Interviewer: The target is a helix-turn-helix domain-containing protein from Pseudomonadota: MDHVEISYRLRRIGKTQADIARNLGVSPGVVSNVIHGRITSFTVASHIAALIGHEVSELWPSIYVFRPRKIRGGER

The starting antibody Fv, with each chain numbered sequentially, is: VH: EVQLVESGGGLVKPGGSLKLSCAASGFTIEDYDMSWVRQSPEKRLEWVATIDPEDDTTYYPDSVKGRFTISRDNAKNTLYLQMSSLRSDDTAIYYCTRTYPNAWRFEYWGQGTILTVSS VL: DIVVTQSPKFMSTSAGDRVSITCKARQDVSRLFNWYQQKPGQSPKLLIYRATKRFTGVPDRFTGSGSGTDFTLTISSVQSEDVADYFCQQGLSLPLTFGAGTKLELK

Here is the predicted structure of the unmutated complex.
Amino acid sequence: MDHVEISYRLRRIGKTQADIARNLGVSPGVVSNVIHGRITSFTVASHIAALIGHEVSELWPSIYVFRPRKIRGGER
Amino acid sequence: EVQLVESGGGLVKPGGSLKLSCAASGFTIEDYDMSWVRQSPEKRLEWVATIDPEDDTTYYPDSVKGRFTISRDNAKNTLYLQMSSLRSDDTAIYYCTRTYPNAWRFEYWGQGTILTVSS
Amino acid sequence: DIVVTQSPKFMSTSAGDRVSITCKARQDVSRLFNWYQQKPGQSPKLLIYRATKRFTGVPDRFTGSGSGTDFTLTISSVQSEDVADYFCQQGLSLPLTFGAGTKLELK
């Protein structure tokens, strides 16, 4: 599901990215970047997926096949 | 089989400190959000802490923020709750939970360990 | 904080009856709403997540419904093993908050 469709569905239920950021205690930039697939956060992505009635893998099927882990030491 | 076993509860005087442990088996805690949820003598449930395994980000309600610290030891597959500046209204059964951030559901719960804070 | 009000506090019913437990959130929580069962002497267990989804192993007599502010847990035919406390929980906003619980007993 692309970020335009995700944003449309969030708007339809009356939830803004700023609302999501406030609810989770993260910056609005983090929420925007997760929706666009620019960064990974399983917690933020899972919350967004729940809001629109899906599992995280349904919205981002190539990103969240497995839970992302923080990469240490700069590998890849 | 998912199993969570809490320990370390006891009787503590107000202002005291205590550290709870939760031994996990049947899964790797490094892969899951983990939380503590407590139940008062009046049976009210209150979320107390969550730790995100990806970056160790922690979340707390204002009622315990600054007094409680959630942490984990992945090598021991064990979750901890360090509590300080304890008050009588911290008296509760403390449950360790495996948490899923999709709707913030508490999927699996341990048996609980009892903390009593009394003069 | 999103206050969640749960009713009734206490319910006495007969085996085979249909019962409903309600929760009301003070703010719109969409469908981010979960239900838990706590049998006597046991820890809570997840029953329903995202308002309507049954968790693994939950019998189909347990049904969740609602969205927004009003949520209902329905047991279509109460069994003796359903004697428990039931709690709801909103999952939209930190801090996560629970209803005060409903004690279900059989006559």
């Amino acid at each position: 599901m692309d970020h335009v469709e995700i944003s449309y569905r969030l708007r339809r239920i009356g939830k803004t990215q700023a609302d999501i950021a406030r609810n989770l205690g993260v910056s609005p930039g983090v929420v925007s970047n997760v929706i666009h697939g620019r960064i990974t956060s399983f917690t933020v992505a899972s919350h967004i997926a729940a809001l629109i009635g899906h599992e995280v893998s349904e919205l981002w099927p190539s990103i969240y096949v497995f839970r992302p882990r923080k990469i240490r030491g700069g590998e890849r | 089989e998912v199993q969570l076993v809490e320990s370390g509860g006891g009787l503590v005087k107000p202002g005291g400190s205590l550290k709870l442990s939760c031994a996990a088996s049947g899964f790797t805690i490094e892969d899951y959000d983990m939380s503590w949820v407590r139940q008062s003598p009046e049976k009210r449930l209150e979320w107390v802490a969550t730790i995100d395994p990806e970056d160790d980000t922690t979340y707390y309600p204002d009622s315990v923020k600054g007094r409680f610290t959630i942490s984990r030891d992945n090598a021991k597959n064990t979750l901890y709750l360090q509590m300080s500046s304890l008050r009588s209204d911290d008296t509760a059964i403390y449950y360790c939970t495996r948490t899923y951030p999709n709707a913030w559901r508490f999927e699996y719960w341990g048996q609980g360990t009892i903390l009593t804070v009394s003069s | 904080d999103i206050v969640v009000t749960q009713s009734p506090k206490f319910m006495s019913t007969s085996a085979g009856d249909r019962v409903s437990i309600t929760c009301k959130a003070r703010q719109d929580v969409s469908r981010l709403f979960n239900w838990y069962q706590q049998k006597p002497g046991q820890s809570p267990k997840l029953l329903i997540y995202r308002a309507t989804k049954r968790f693994t192993g939950v019998p189909d007599r347990f049904t969740g419904s609602g969205s927004g502010t009003d949520f209902t847990l329905t047991i279509s035919s109460v069994q003796s093993e359903d004697v428990a406390d039931y709690f709801c929980q909103q999952g939209l906003s930190l801090p996560l908050t629970f209803g005060a619980g409903t004690k279900l007993e059989l006559k």

Designer: All structures are modeled, and the effects on binding are estimates that no experiment has tested.

Interviewer: What does heavy E54D do in the first trial?

Designer: Predicted affinity increases, making this the working design. In CDR-H2, Glu54 hydrogen-bonds to the backbone of target Phe42 and rests against Pro68. Aspartate keeps that bond, adds one to the Ser41 backbone and lies against Thr40 and Ser41. The shorter acid seems to fit this stretch better, although salt bridges to target Arg67 and Arg69 disappear elsewhere.

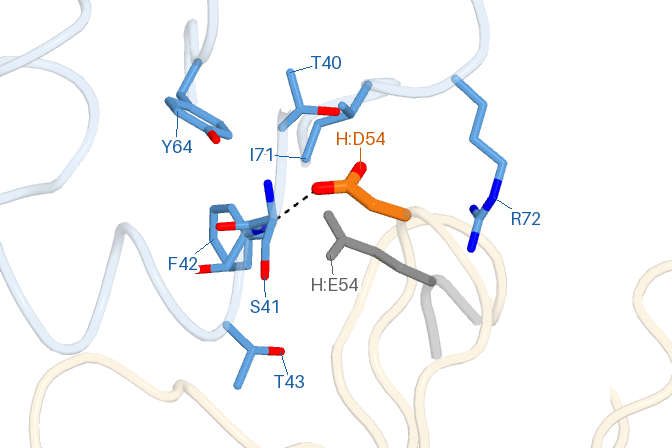
Heavy E54D near target Thr40, Ser41 and Phe42, with the old side chain gray, the new one orange and target residues blue. Here and below, any dashes link polar atoms that lie close in one sampled model; the text goes by what most predictions agree on, which may be fewer bonds.

Interviewer: And heavy D33H + P53M?

Designer: The pair scores above the working design and is carried forward. In CDR-H1, His33 contacts and hydrogen-bonds to target Thr43, as aspartate did. Heavy Pro53 only grazed the target, whereas the longer methionine reaches Phe42 and Arg69. Heavy Asp54 also takes over Thr43 hydrogen bonds from heavy Asp52. Added packing may help, but neither substitution is tested alone.

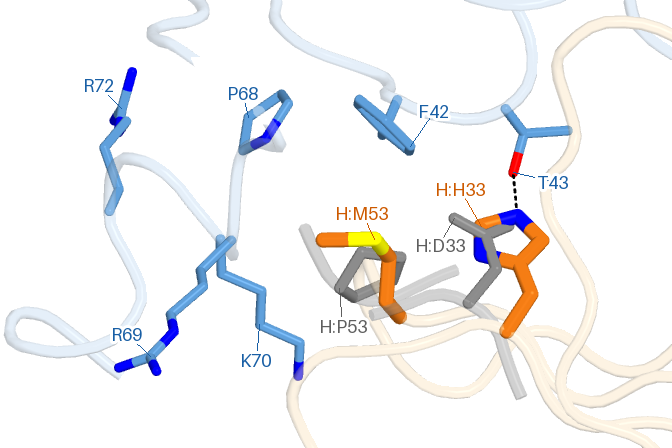
Heavy D33H + P53M with target Phe42, Thr43 and Arg69.

Interviewer: How does heavy H33I + light D28L fare?

Designer: Predicted binding is weaker, so both are dropped. Isoleucine still touches target Thr43, but its side chain cannot hydrogen-bond. In CDR-L1, Leu28 loses the backbone hydrogen bond that Asp28 made to target Lys15. Either polar loss could contribute.

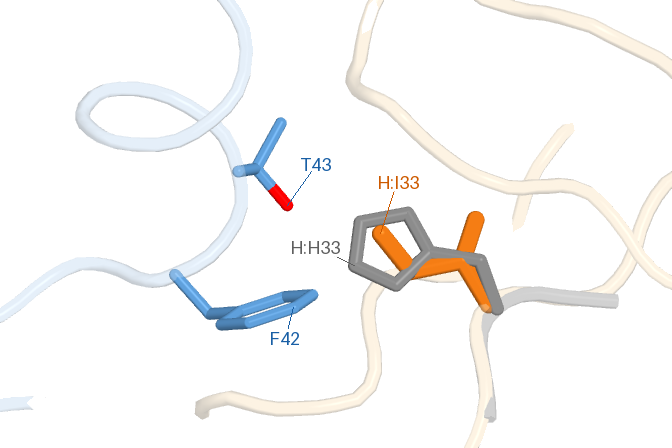
Heavy H33I beside target Phe42 and Thr43.

Interviewer: What about light L92Y, in CDR-L3?

Designer: It scores about level, and leucine stays. Tyrosine preserves the contact with target Asn23 and the backbone bond to His47, adding hydrogen bonds to Lys15 and Asn23 and packing against Lys15 and Leu51. These extra contacts bring no evident benefit.

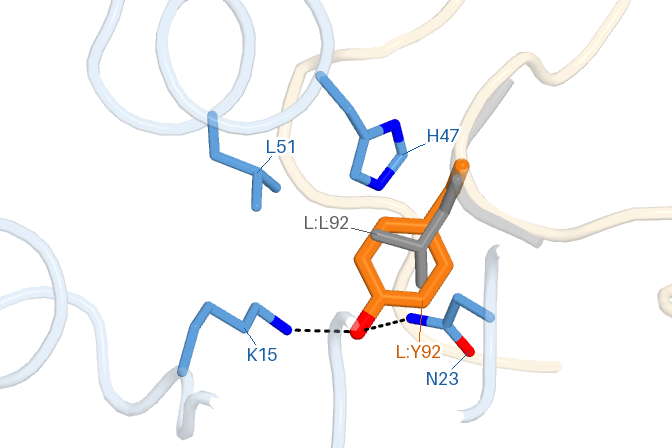
Light L92Y among target Lys15, Asn23, His47 and Leu51.

Interviewer: What happens with heavy P101L + W104L, in CDR-H3?

Designer: Predicted affinity decreases sharply, and the pair is discarded. Pro101 sits against target Phe42, Thr43 and Ser46, and Trp104 against Leu24 and Thr43. The variant cannot be placed reliably, so its contacts are unknown. Proline's rigidity, tryptophan's broad ring or both may be needed.

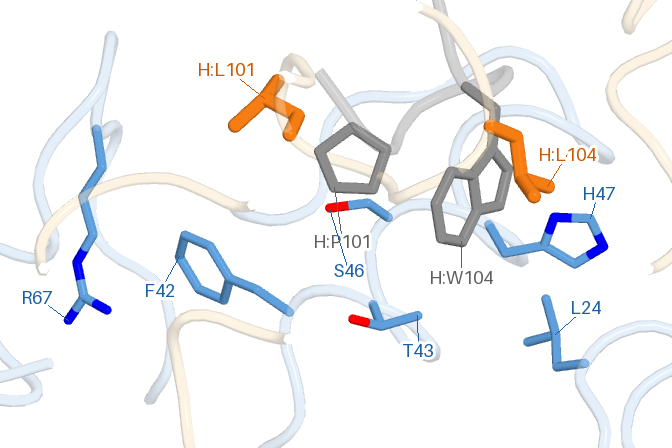
Heavy P101L + W104L with target Leu24, Phe42, Thr43 and Ser46.

Interviewer: And heavy Y100F, in the same loop?

Designer: Predicted binding is essentially unchanged, so tyrosine remains. Phenylalanine still leans on target Phe42 but lacks the hydroxyl that bonds to Glu55, suggesting that this bond contributes little.

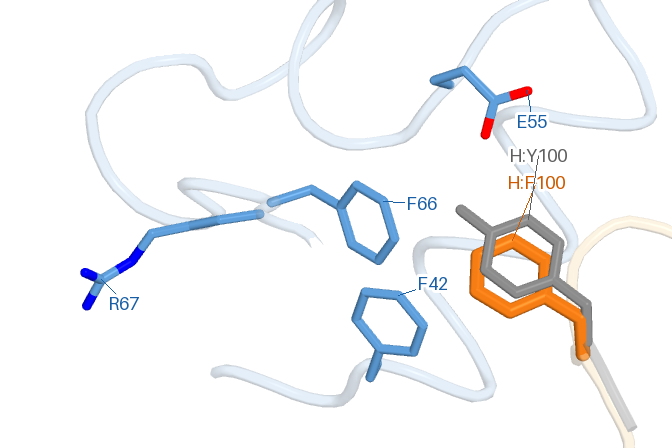
Heavy Y100F near target Phe42 and Glu55.

Interviewer: How about heavy D31Y + Y100Q?

Designer: The score hardly moves, and neither is kept. Position 31 in CDR-H1 trades a faint contact with target Arg69 for faint ones with Arg67 and Pro68. Gln100 loses the bond to target Glu55 and only brushes Phe42. The ring at 100 seems dispensable, unless the substitutions offset each other.

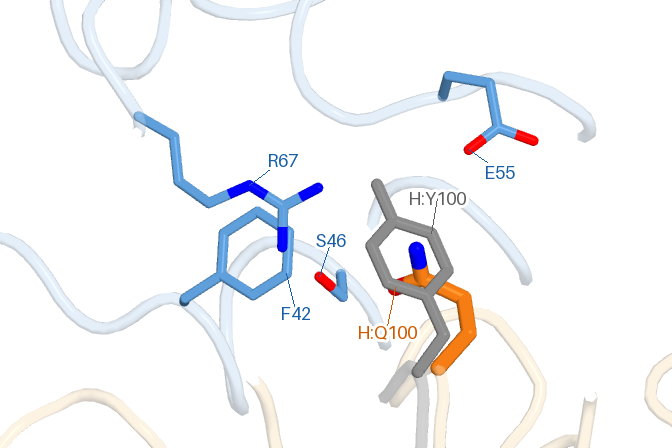
Heavy Y100Q with target Phe42, Ser46, Glu55 and Arg67.

Interviewer: What comes of light L32Y + L92N?

Designer: It is far inferior by the score and is set aside. Leu32 in CDR-L1 covers target Ala50 and Leu51, while Leu92 meets Asn23 and His47. No dependable arrangement emerges for the variant. Tyrosine might crowd that hydrophobic patch, or asparagine might pack poorly, but the effects cannot be separated.

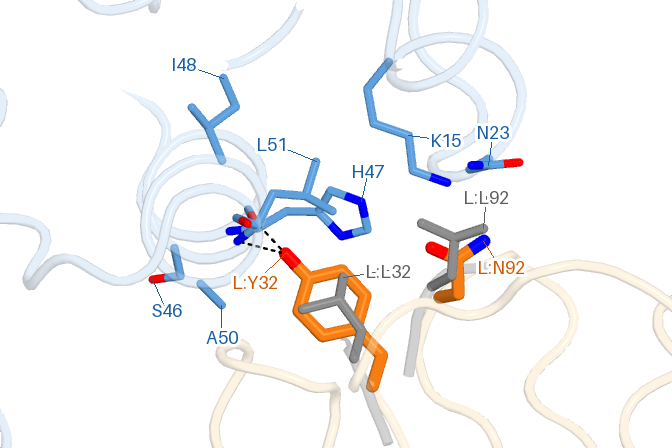
Light L32Y + L92N with target Asn23, His47, Ala50 and Leu51.

Interviewer: And heavy D31E + light G91R?

Designer: Predicted binding is much weaker, so the working design stands. Heavy Asp31 only skims target Arg69, as light Gly91 in CDR-L3 does His47. The new contacts are too uncertain to read. Arginine may not fit where glycine sat, though this trial does not isolate it.

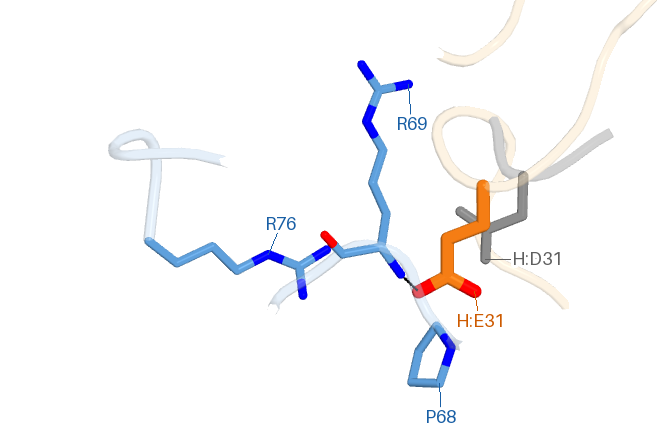
Heavy D31E near target Pro68 and Arg69.

Interviewer: What does heavy D31A + light L32A do?

Designer: It scores far below the working design and is dropped, with no trustworthy placement on the target. Light Leu32 has hydrophobic packing on target Ala50 and Leu51 to lose, whereas heavy Asp31 scarcely reaches Arg69. That makes the leucine the likelier cause, without proving it.

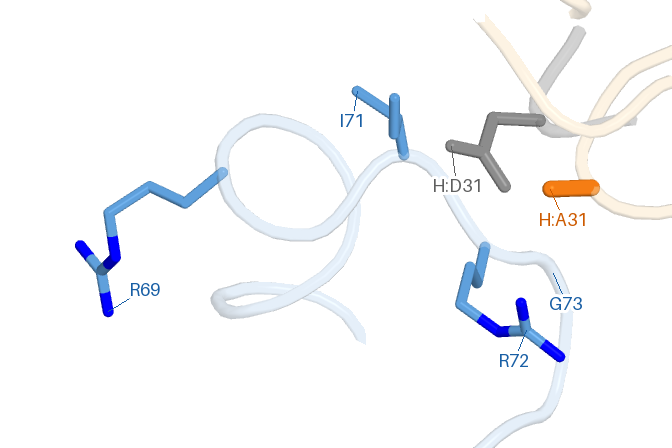
Heavy D31A near target Arg69, Ile71 and Arg72.

Interviewer: What about light L94V?

Designer: Predicted affinity decreases, and leucine is retained. This CDR-L3 position keeps its main-chain hydrogen bond with target Asn23, but packing against Leu24 disappears. Valine is probably too short to reach that hydrophobic partner.

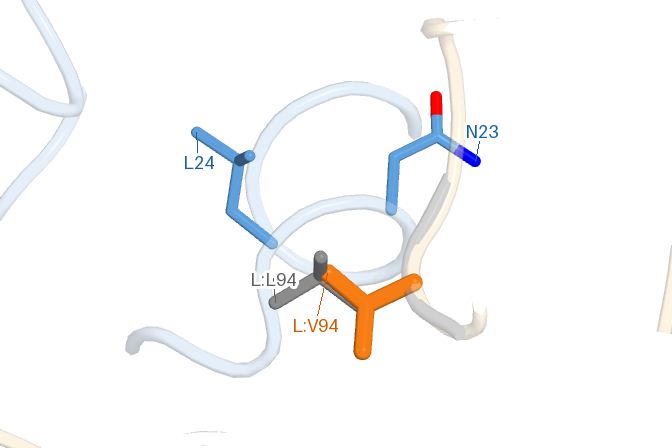
Light L94V beside target Asn23 and Leu24.

Interviewer: How does heavy A103G + light S30V fare?

Designer: It is superior by the score and becomes the working design. In CDR-L1, valine settles against target Ile13, Lys15 and Leu51, which serine hardly reached. Heavy position 103 remains marginal to target Ala50, but its neighbors Asn102 and Trp104 gain hydrogen bonds to the target's Ser46 backbone and His47, respectively. Better nonpolar packing, a more flexible CDR-H3 or both could be responsible.

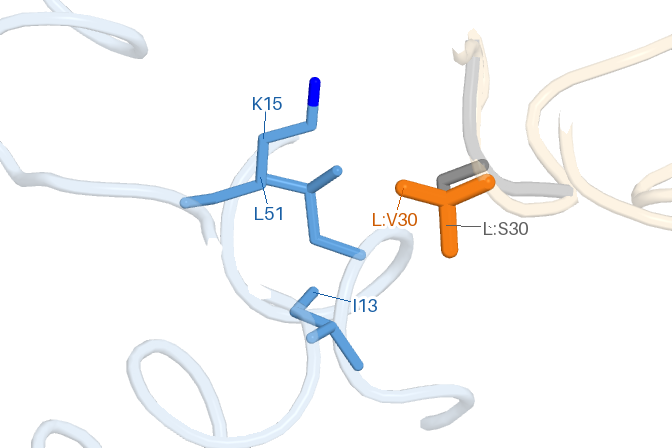
Light S30V with target Ile13, Lys15 and Leu51.

Interviewer: And heavy Y32F + D55E?

Designer: Predicted affinity stays about the same, and neither is adopted. Neither ring at 32 in CDR-H1 engages the target consistently, and position 55 in CDR-H2 loses only a glancing contact with target Arg69. Heavy Asp31 gains a salt bridge to that arginine, without apparent advantage.

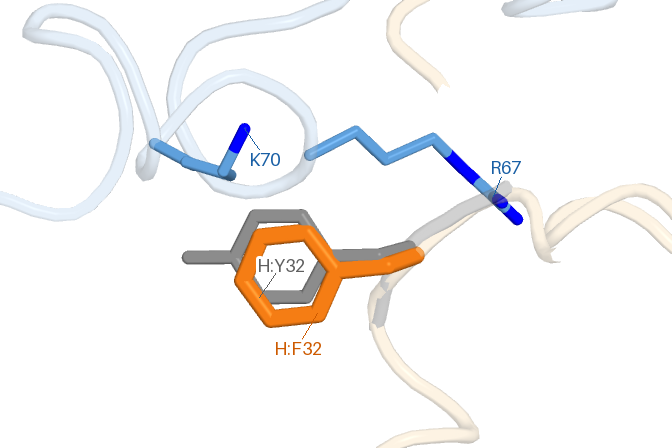
Heavy Y32F with target Arg67 and Lys70.

Interviewer: What happens with heavy P101Q + light L32F?

Designer: Predicted binding is far weaker, so both are discarded. Glutamine keeps proline's contact with target Phe42 but loses Thr43 and Ser46. Light Phe32 still covers target Ala50 and Leu51 and adds His47. The antibody shifts, and heavy Asp54 loses its bond to the target's Phe42 backbone. Either larger side chain could be disturbing the fit.

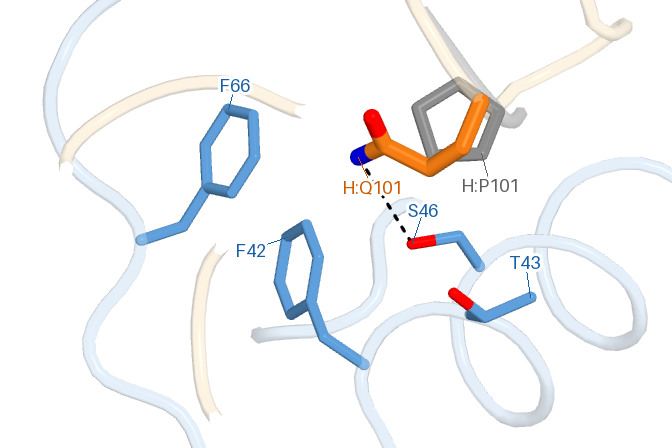
Heavy P101Q beside target Phe42, Thr43 and Ser46.

Interviewer: And light L32A on its own?

Designer: Predicted affinity decreases greatly, so Leu32 stays. Alanine loses the packing on target Ala50 and Leu51, and heavy Tyr100, Asn102 and Trp104 lose hydrogen bonds too. This substitution is enough to do the damage, suggesting that the leucine helps seat both chains.

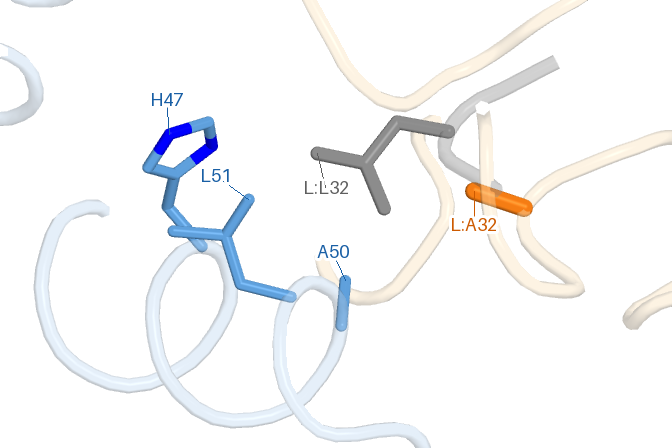
Light L32A with target His47, Ala50 and Leu51.

Interviewer: What does heavy Y32D do?

Designer: It roughly ties with the working design and is not kept. Aspartate forms a salt bridge with target Arg69, where tyrosine had no lasting contact. Arg69 lies in a loop, where mobility and competing water may cancel the gain.

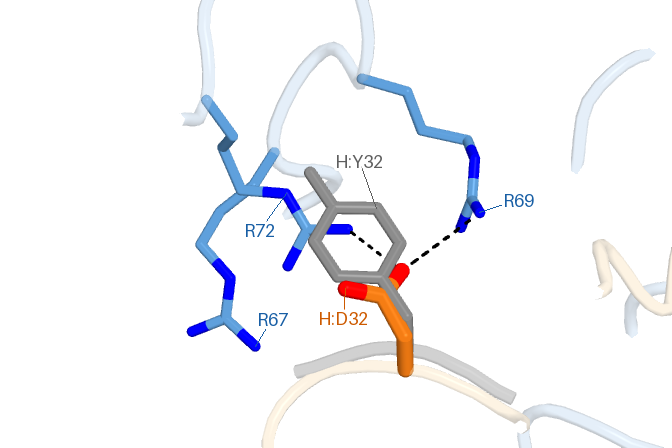
Heavy Y32D near target Arg67, Arg69 and Arg72.

Interviewer: How about light D28Y + L92I?

Designer: Predicted binding is comparable, leaving the working design as it is. Tyr28 exchanges the backbone bond to target Lys15 for packing there and a hydrogen bond to the Ile13 backbone. Ile92 keeps its backbone bond to target His47 and rests on Leu51 instead of Asn23. These look like even trades.

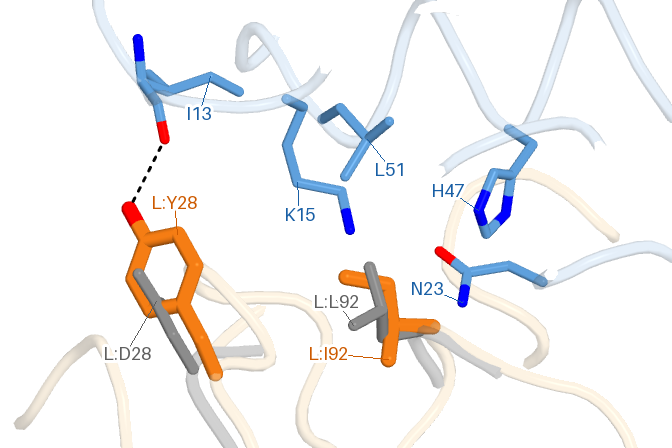
Light D28Y + L92I with target Ile13, Lys15, Asn23, His47 and Leu51.

Interviewer: Which design is best overall?

Designer: The one carrying heavy D33H + P53M + E54D + A103G and light S30V. It scores far above the start, and its interface is predicted with confidence: VH: EVQLVESGGGLVKPGGSLKLSCAASGFTIEDYHMSWVRQSPEKRLEWVATIDMDDDTTYYPDSVKGRFTISRDNAKNTLYLQMSSLRSDDTAIYYCTRTYPNGWRFEYWGQGTILTVSS VL: DIVVTQSPKFMSTSAGDRVSITCKARQDVVRLFNWYQQKPGQSPKLLIYRATKRFTGVPDRFTGSGSGTDFTLTISSVQSEDVADYFCQQGLSLPLTFGAGTKLELK

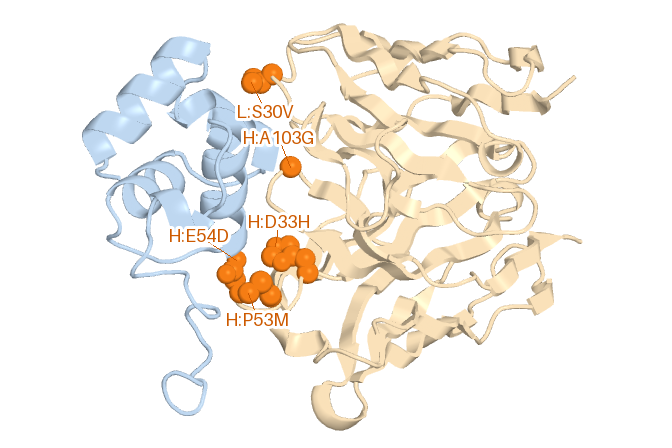
The final complex, with the target pale blue, the binder pale orange and side chains that differ from the start as orange spheres.

Interviewer: What does this target want from a binder?

Designer: The predictions favor well-sized aliphatic side chains on the light chain: Leu32 against target Ala50 and Leu51, Leu94 against Leu24, and probably Val30 against Ile13, Lys15 and Leu51. On the heavy chain, they favor a short acid at 54 for the target backbone around Phe42. Heavy His33 with Met53, and Pro101 with Trp104, provide hydrogen bonding and close packing around target Phe42 and Thr43, though their support comes from paired substitutions, as does that for heavy Gly103. Heavy Asn102 and light Arg50 supply polar contacts near target His54, but are never varied.

The predictions argue against shortening light Leu32 or Leu94 and, less certainly, against enlarging heavy Pro101, light Leu32 or light Gly91. Extra salt bridges to target Arg69 and extra hydrogen bonds from light position 92 offer little expected benefit.